Student: The antibody Fv I am studying covers a surface of strands, loops and adjoining helices on a DsrE family protein from Halobacteria.

The target is: MNAVFHLSSGDVSDWRHALANVRNLLDDDTAETDDVVLLANGDAVHLFVEGSPLSRAVRSLDGDVRCLGCRNSLSGRDIPHSKLLSNVDTVPAGVGELTRLQHDGYAYLKVP

The starting design is: VH: EVTLKESGPALVKPTQTLTLTCTFSGFSHKRKRINVGWIRQPPGKALEWLANIDENDIFYYNPSLKNRLTISKDTSKNQVVLTMTNMDPVDTATYYCARIMSDAFAVWGQGTMVTVSS VL: DIQMTQSPSSLSASVGDRVTITCLASEDLMYKVAWYQQKPGKAPKLLIYAAQVLHSGVPSRFSGSGSGTDYTLTISSLQPEDFATYYCQQYKGGPLTFGGGTKVEIK

Predicted complex (target, then binder):
């Protein structure tokens, strides 16, 4: 099965909760996951930036989770692409990617 | 941070069997399954896909070469092995292994040049 | 097999130019397209996958677009390090196939 976790919050406690939920799905022996996406738009793009308080947790997802940042949200916050963590990919519009993934059969999980 | 490195002979005679090894390293503290593909490139020419092996040891071969290719994985050695039989001078190329992520070749080895000549 | 026709086969451009490279597929790829950059003597490097997803570490001047059979790689403002050969690749089905490549040269 394929899943996309959608994170929009700028609150670090919400980031912690979202990462825990992602981890719980990966570790769940009752679920066979193939492609797991964590997509951040809005203020949540700060999770994926160098110096994020959870940067190590995000880096630890490399190889297991596709971390996707919304470029429109980054541009609107004047965050240069060069400041993103090394395992973060980007899409032009976060909601556009969410729409495409859901049409491709991904389960949508809003976090928190 | 997984890295890949190809190893094998630089020179092979026509009709011989080529064996190439892709060694991968840089795993985190948890063991992760890895998907690997092999791609070649003749000098000055385009890339050509050869074979993939997925995390469940399912193989996929280029049909134009299917009778000549064998791919296997030795997880105890962190290696993927490609064997290609009946080598011919037209098989002269740089051979790459690459890690497959999201169905794309995300991380490539540096490549190994294989020359097939008498 | 899915044919990938890449155009142009080569182009000359100046630093700062907008560069567009296209791939036409013999059937609908459903966004299953990757783009690679290759410099002489080096391995290819992934730029774009799923038609529009920018791989980590790739500068944002690179973008991918398209749908169906028609896909495009765009470099919005060419830099000196972007002179290379570019390949598209489909992974929708059958044997994986690459375009013939586009060599981008300094004018």
């Amino acid at each position: 099965m394929n899943a996309v976790f959608h994170l929009s919050s700028g609150d670090v406690s919400d980031w912690r909760h979202a990462l825990a939920n992602v981890r719980n799905l990966l570790d769940d022996d009752t679920a066979e996951t193939d492609d797991v996406v964590l997509l951040a738009n809005g203020d949540a793009v700060h999770l994926f930036v160098e110096g994020s308080p959870l940067s190590r947790a995000v880096r630890s997802l490399d190889g297991d989770v596709r971390c996707l940042g919304c470029r429109n949200s980054l541009s609107g916050r004047d965050i240069p692409h060069s400041k993103l963590l090394s395992n973060v990919d980007t899409v032009p519009a976060g909601v556009g990617e969410l729409t495409r993934l859901q049409h491709d059969g991904y389960a949508y999980l809003k976090v928190p | 941070e997984v890295t890949l490195k190809e190893s094998g002979p630089a020179l092979v005679k026509p009709t011989q069997t080529l064996t190439l090894t892709c060694t991968f390293s840089g795993f985190s503290h948890k063991r992760k399954r890895i998907n690997v593909g092999w791609i070649r490139q003749p000098p000055g020419k385009a890339l050509e896909w050869l074979a993939n092996i997925d995390e469940n040891d399912i193989f996929y071969y280029n049909p134009s070469l299917k009778n000549r290719l064998t791919i296997s994985k030795d997880t105890s050695k962190n290696q993927v092995v490609l064997t290609m039989t009946n080598m011919d001078p037209v098989d002269t190329a740089t051979y790459y292994c690459a890690r497959i992520m999201s169905d794309a070749f995300a991380v490539w080895g540096q490549g190994t040049m294989v020359t097939v000549s008498s | 097999d899915i044919q990938m026709t890449q155009s142009p086969s080569s182009l000359s451009a100046s630093v700062g130019d907008r560069v567009t490279i296209t791939c036409l597929a013999s059937e609908d790829l459903m966004y299953k397209v990757a783009w690679y950059q290759q410099k002489p003597g080096k391995a290819p490097k992934l730029l774009i996958y799923a038609a529009q997803v920018l791989h980590s570490g790739v500068p944002s001047r690179f973008s991918g677009s398209g749908s169906g059979t028609d896909y495009t790689l765009t470099i919005s403002s060419l830099q000196p390090e972007d002179f290379a050969t570019y390949y598209c690749q489909q992974y929708k089905g059958g044997p994986l196939t690459f375009g013939g490549g586009t060599k981008v040269e300094i004018k």

Tutor: All structures and outcomes here are computed, so experiments might disagree. HC and LC mark the antibody's heavy and light chain residues, and unprefixed residues are the target's. Numbering runs sequentially along each chain.

Student: Does LC L54Y compromise recognition of the target?

Tutor: No, predicted recognition improves, making this the baseline. This CDR-L2 position keeps its backbone hydrogen bond with T90, and the tyrosine adds packing against R71, T90 and P92. The broad ring probably outweighs two losses: LC Y31 leaves R100, and LC Q52 stops bonding to E97.

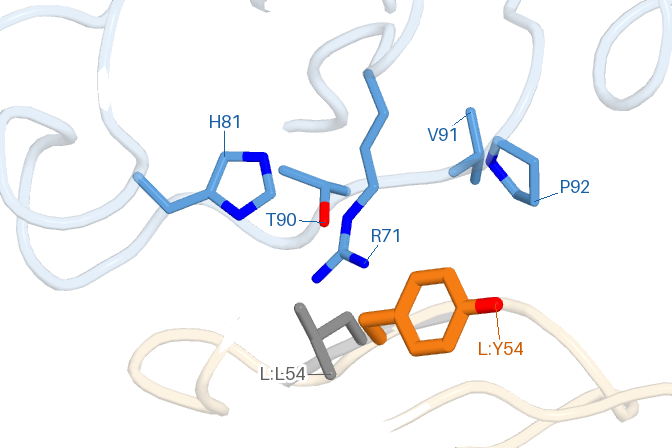
LC L54Y, with the old side chain gray, the new one orange, and target residues including R71, T90 and P92 blue. Dashes in these pictures mark polar contacts in a single prediction; the description keeps to bonds found in a majority of the models.

Student: Is the mutant with HC S102L and HC A106R better, worse or tied?

Tutor: Far better in the prediction, and both CDR-H3 mutations stay. The leucine trades serine's hydrogen bond to R66 for packing against D35 as well as R66. The arginine makes a salt bridge with D89, where alanine had no stable contact. Either could drive the gain.

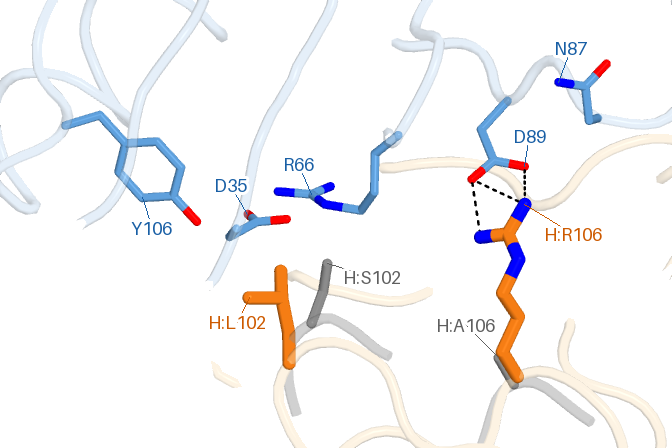
HC S102L and HC A106R with D35, R66 and D89.

Student: Should I expect HC D54N with LC H55S to boost binding?

Tutor: Yes, a boost is predicted, and both join the baseline. HC 54, in CDR-H2, has no lasting contact either way, and LC 55 only grazes D89. HC R33 gains a hydrogen bond to the D34 backbone, but the mutated residues' own contacts don't explain the result.

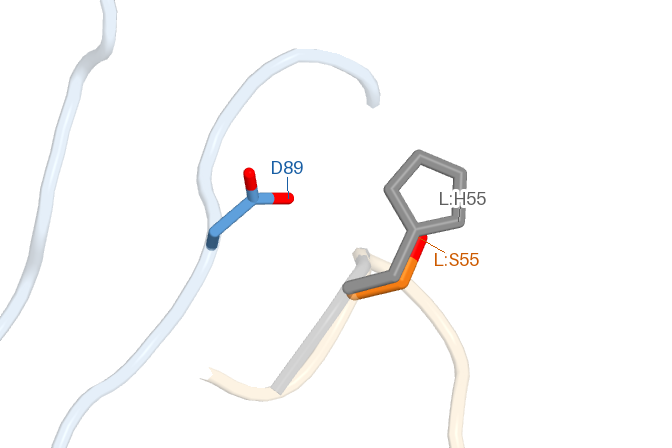
LC H55S with D89.

Student: Does HC R31H with LC V53Y do anything to binding?

Tutor: Yes, it greatly weakens predicted binding, so the baseline stands. Beforehand, HC R31 in CDR-H1 brushes D64 and LC V53 rests on V91. The mutant cannot be placed reliably, so its contacts are unknown. Tyrosine may be too bulky beside V91, but that is a guess.

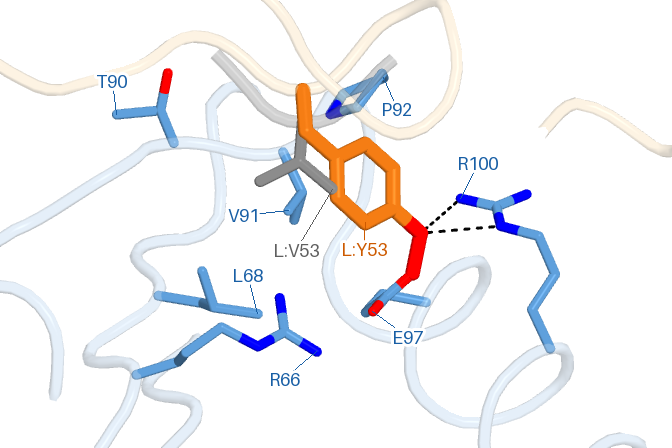
LC V53Y with V91, P92 and E97.

Student: Does HC R31Y compromise recognition?

Tutor: No, modelled recognition is about the same. Tyrosine lies against L26 and D64, where arginine hardly reached D64. The extra contact brings no clear benefit, and arginine stays.

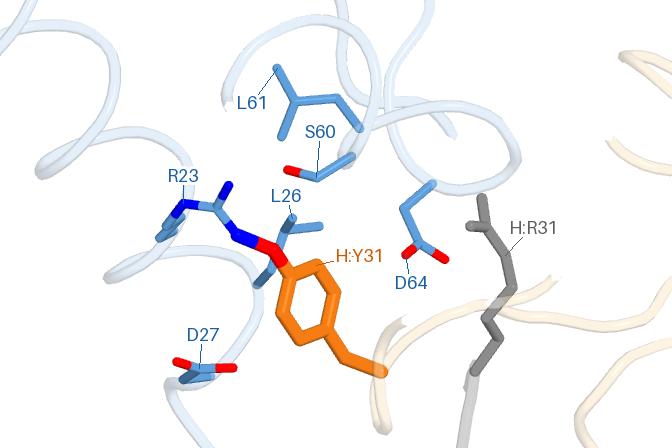
HC R31Y with L26 and D64, the old binder laid onto the new pose.

Student: How would you tag HC R33L with HC L102G: better, worse or tie?

Tutor: Worse, as computed, so neither is kept. HC 33, in CDR-H1, loses its hydrogen bonds to the T33 and D34 backbones and its packing on D34 and D64. Glycine, lacking a side chain, scarcely meets D35 and R66. The antibody shifts, bringing HC R99 and HC M101 against G63, apparently without making up the loss.

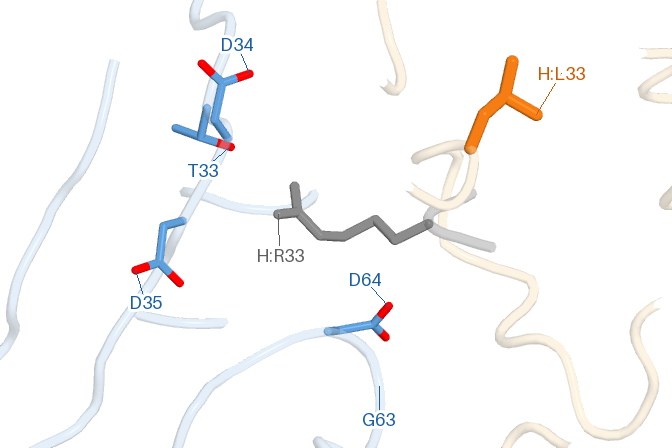
HC R33L with T33, D34 and D64.

Student: Should I expect a boost from HC M101Q with LC V53N?

Tutor: Yes, stronger binding is predicted, and this becomes the baseline. Glutamine in CDR-H3 leans on R66 as methionine did. Asparagine keeps the V91 contact, and its amide adds a hydrogen bond to E97. The pose also moves: HC H29 engages D64, and HC R31 replaces HC R33 at the D34 backbone, while HC L102 loses packing on D35 and LC Y49 on R66. The E97 bond is therefore only one plausible cause.

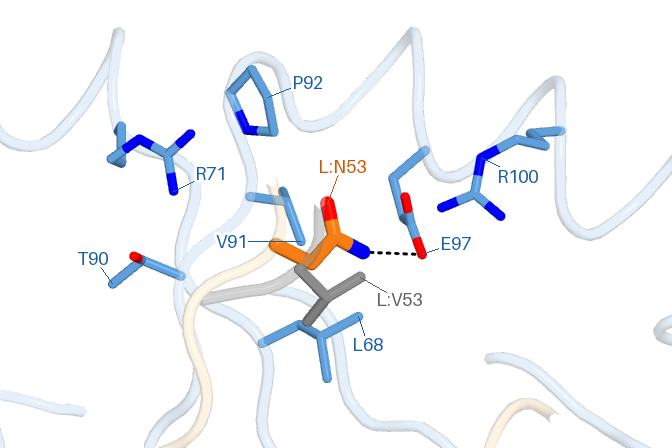
LC V53N with V91 and E97.

Student: Does HC H29N with LC N53T affect binding at all?

Tutor: Yes, predicted binding falls sharply, and both are dropped. At HC 29, in CDR-H1, asparagine keeps the hydrogen bond to D64 but loses the ring's packing on L26 and D64. Threonine still touches V91 but no longer bonds to E97. HC R31 moves from the D34 backbone to L26, HC Q101 leaves R66, and HC L102 loses its backbone bond to D35. Either mutation could be responsible.

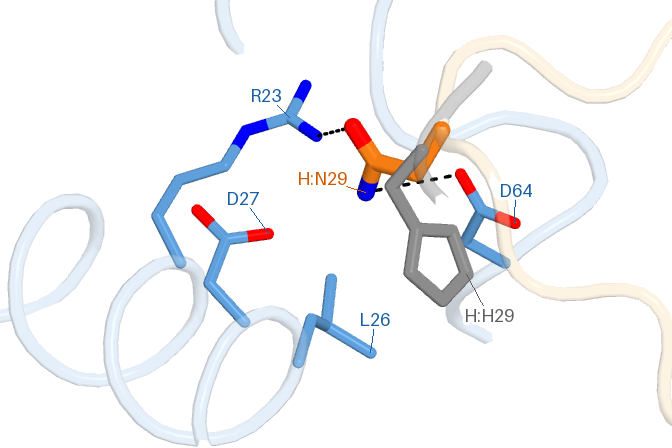
HC H29N with L26 and D64.

Student: Does HC H29R compromise recognition?

Tutor: No, predicted recognition is essentially unaffected. Arginine keeps the L26 packing and exchanges histidine's D64 contacts for a salt bridge with D27. It looks like an even trade, and histidine remains.

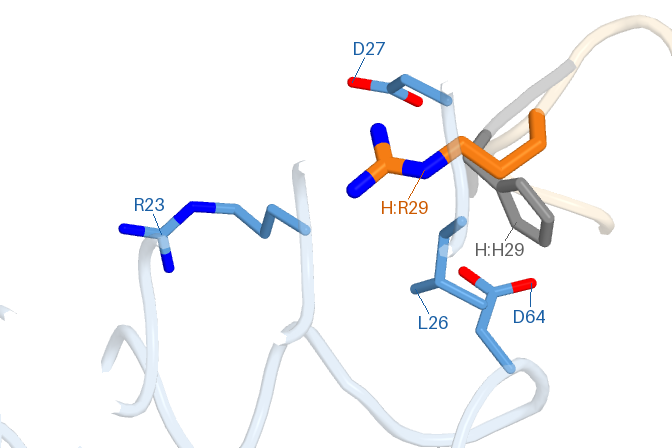
HC H29R with L26, D27 and D64.

Student: Better, worse or tie for HC F27D with HC R33Q?

Tutor: A predicted tie, so the baseline holds. In CDR-H1, phenylalanine only skims G63 and D64, whereas aspartate puts a like charge near D64. Glutamine gives up arginine's salt bridge with E32, and HC E1 approaches the similarly charged D62. A new hydrogen bond from HC N35 to D34 may compensate, though the contacts don't fully explain the tie.

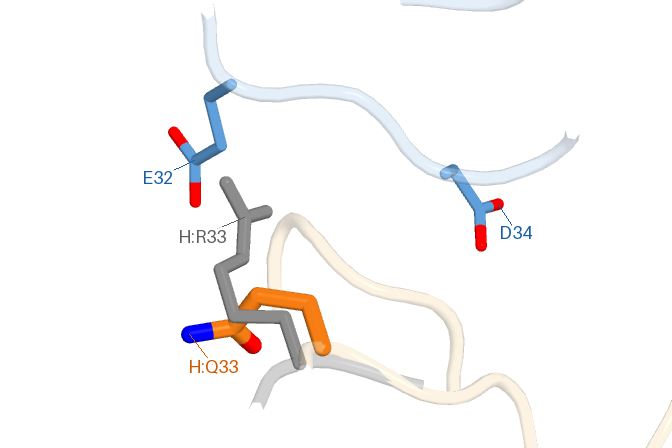
HC R33Q with E32 and D34.

Student: Should I expect HC R106I to boost binding?

Tutor: No, expect a steep decline, so arginine stays. Isoleucine loses both the D89 salt bridge and the packing on R66. Elsewhere, HC H29 lets go of D64 and HC L102 of V37. This single mutation suggests that arginine's contacts far outweigh any repulsion from nearby R66.

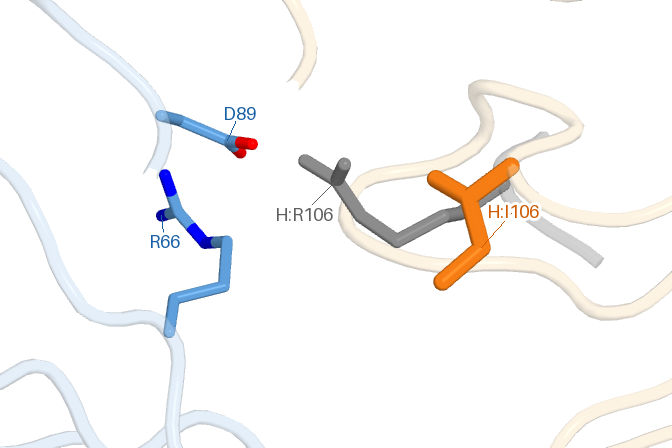
HC R106I with R66 and D89.

Student: Does HC L102M do anything to binding?

Tutor: Not really, it is computed to be neutral and is not adopted. Both residues bond to D35 through their backbone and sit against V37 and R66. Methionine touches L68 and L101 instead of Y106, so another sizeable hydrophobic side chain seems to serve. Meanwhile, HC H29 switches its hydrogen bond from D64 to D27, and HC R31 loses its bond to D34.

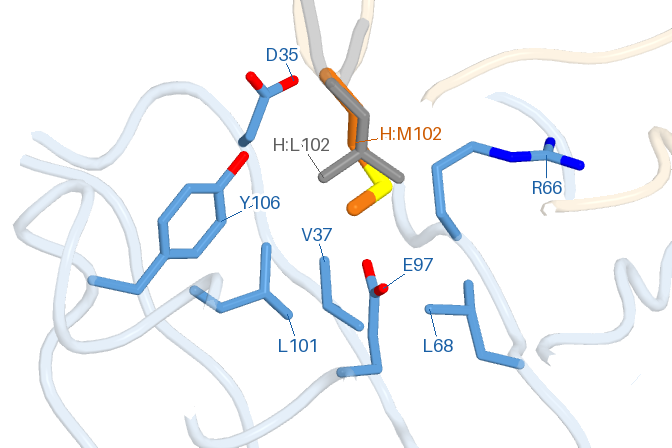
HC L102M with V37, R66, L68, L101 and Y106.

Student: Does HC R33L with HC E55R compromise recognition?

Tutor: No, predicted recognition holds level, and neither is carried forward. Leucine loses the E32 salt bridge. In CDR-H2, arginine gives up glutamate's bond to the M1 backbone but turns a like-charge pairing with D34 into a salt bridge. These effects may cancel.

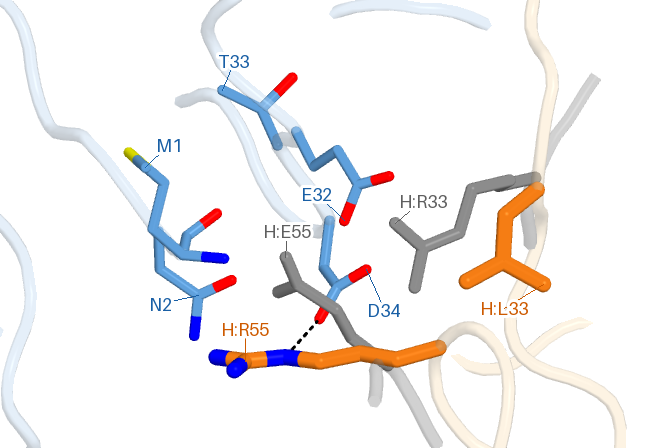
HC E55R and HC R33L with M1, E32 and D34.

Student: Which tag fits HC N35S: better, worse or tie?

Tutor: Tie, by prediction, so asparagine stays. Serine in CDR-H1 hydrogen-bonds to D34, which asparagine barely reaches, and HC K32 gains a salt bridge with D29. Such polar contacts may only repay the cost of displacing water.

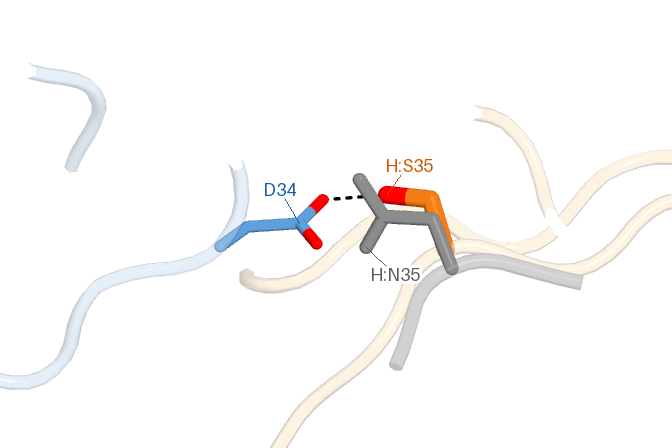
HC N35S with D34.

Student: Is HC H29Y with LC Y54N likely to boost binding?

Tutor: No, expect a decline, leaving the baseline unchanged. HC Y29 spreads across R23 and D27 as well as L26 and D64, bonding to D64 through its backbone. LC N54 keeps the T90 backbone bond but replaces ring packing on R71 with a hydrogen bond. HC E1 also nears D62, and HC L102 gains packing on D35. The earlier LC L54Y result points to the lost ring, though this pair cannot isolate it.

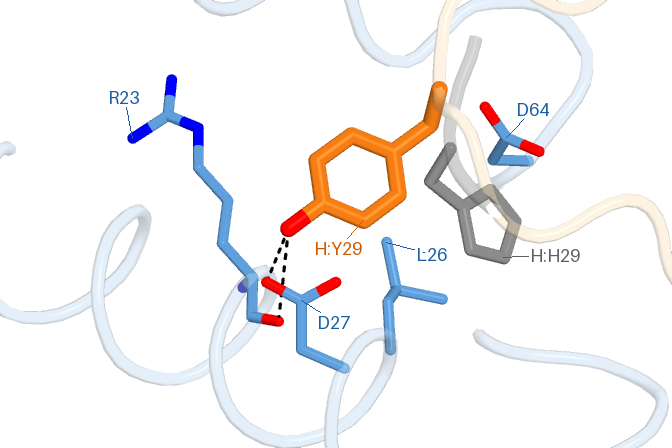
HC H29Y with R23, L26, D27 and D64.

Student: Does HC L102V change binding at all?

Tutor: Yes, it weakens modelled binding, so leucine stays. Valine retains R66 but loses V37, Y106 and the backbone bond to D35, probably because it is shorter and branches close to the backbone. LC Y49 gains a bond to R66, but HC R31 loses its bond to D34, HC R106 its packing on R66, and LC S60 its contact with H81.

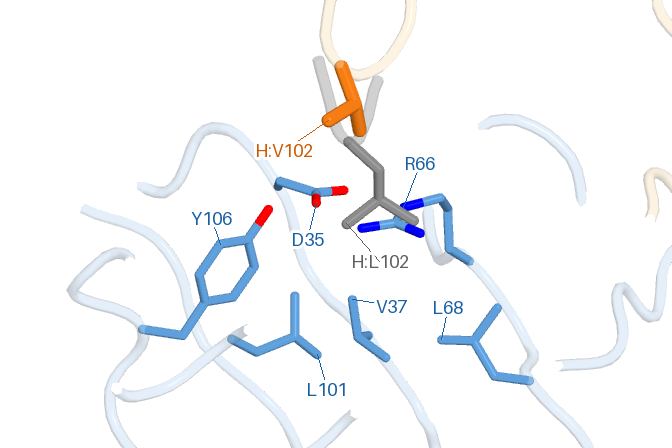
HC L102V with D35, V37, R66 and Y106.

Student: Which design ranks best overall?

Tutor: The one carrying HC D54N, HC M101Q, HC S102L, HC A106R, LC V53N, LC L54Y and LC H55S. It is predicted to be far better than the start, with a confidently modelled interface.

Its sequence is: VH: EVTLKESGPALVKPTQTLTLTCTFSGFSHKRKRINVGWIRQPPGKALEWLANINENDIFYYNPSLKNRLTISKDTSKNQVVLTMTNMDPVDTATYYCARIQLDAFRVWGQGTMVTVSS VL: DIQMTQSPSSLSASVGDRVTITCLASEDLMYKVAWYQQKPGKAPKLLIYAAQNYSSGVPSRFSGSGSGTDYTLTISSLQPEDFATYYCQQYKGGPLTFGGGTKVEIK

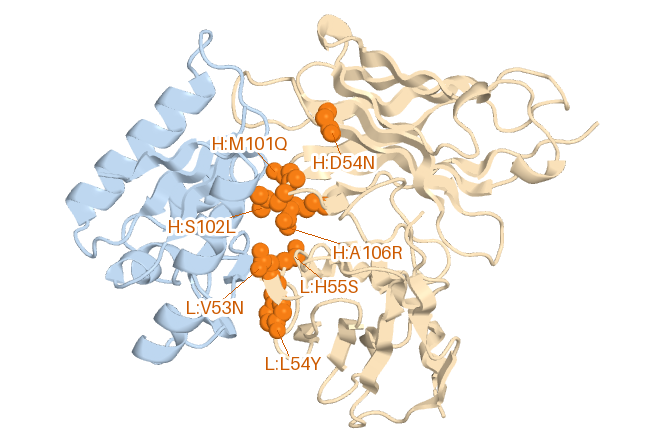
The whole final complex, with the target pale blue, the binder pale orange, and side chains that differ from the start as orange spheres.

Student: What does this target want from a binder?

Tutor: The predictions favor an interface carried by CDR-H3 and CDR-L2. In CDR-H3, that means arginine at HC 106 to pair with D89, and leucine or methionine at HC 102 to reach V37 and R66. In CDR-L2, it means tyrosine at LC 54 against R71, with its backbone bonded to T90, and probably asparagine at LC 53 to meet V91 and E97. At HC 29, histidine and arginine both combine packing on L26 with an acidic partner.

They disfavor isoleucine at HC 106 and shortening the leucine at HC 102. Tyrosine or threonine at LC 53 and asparagine at HC 29 are suspect, though only from paired mutations. Extra polar contacts around D34 bring no clear predicted gain.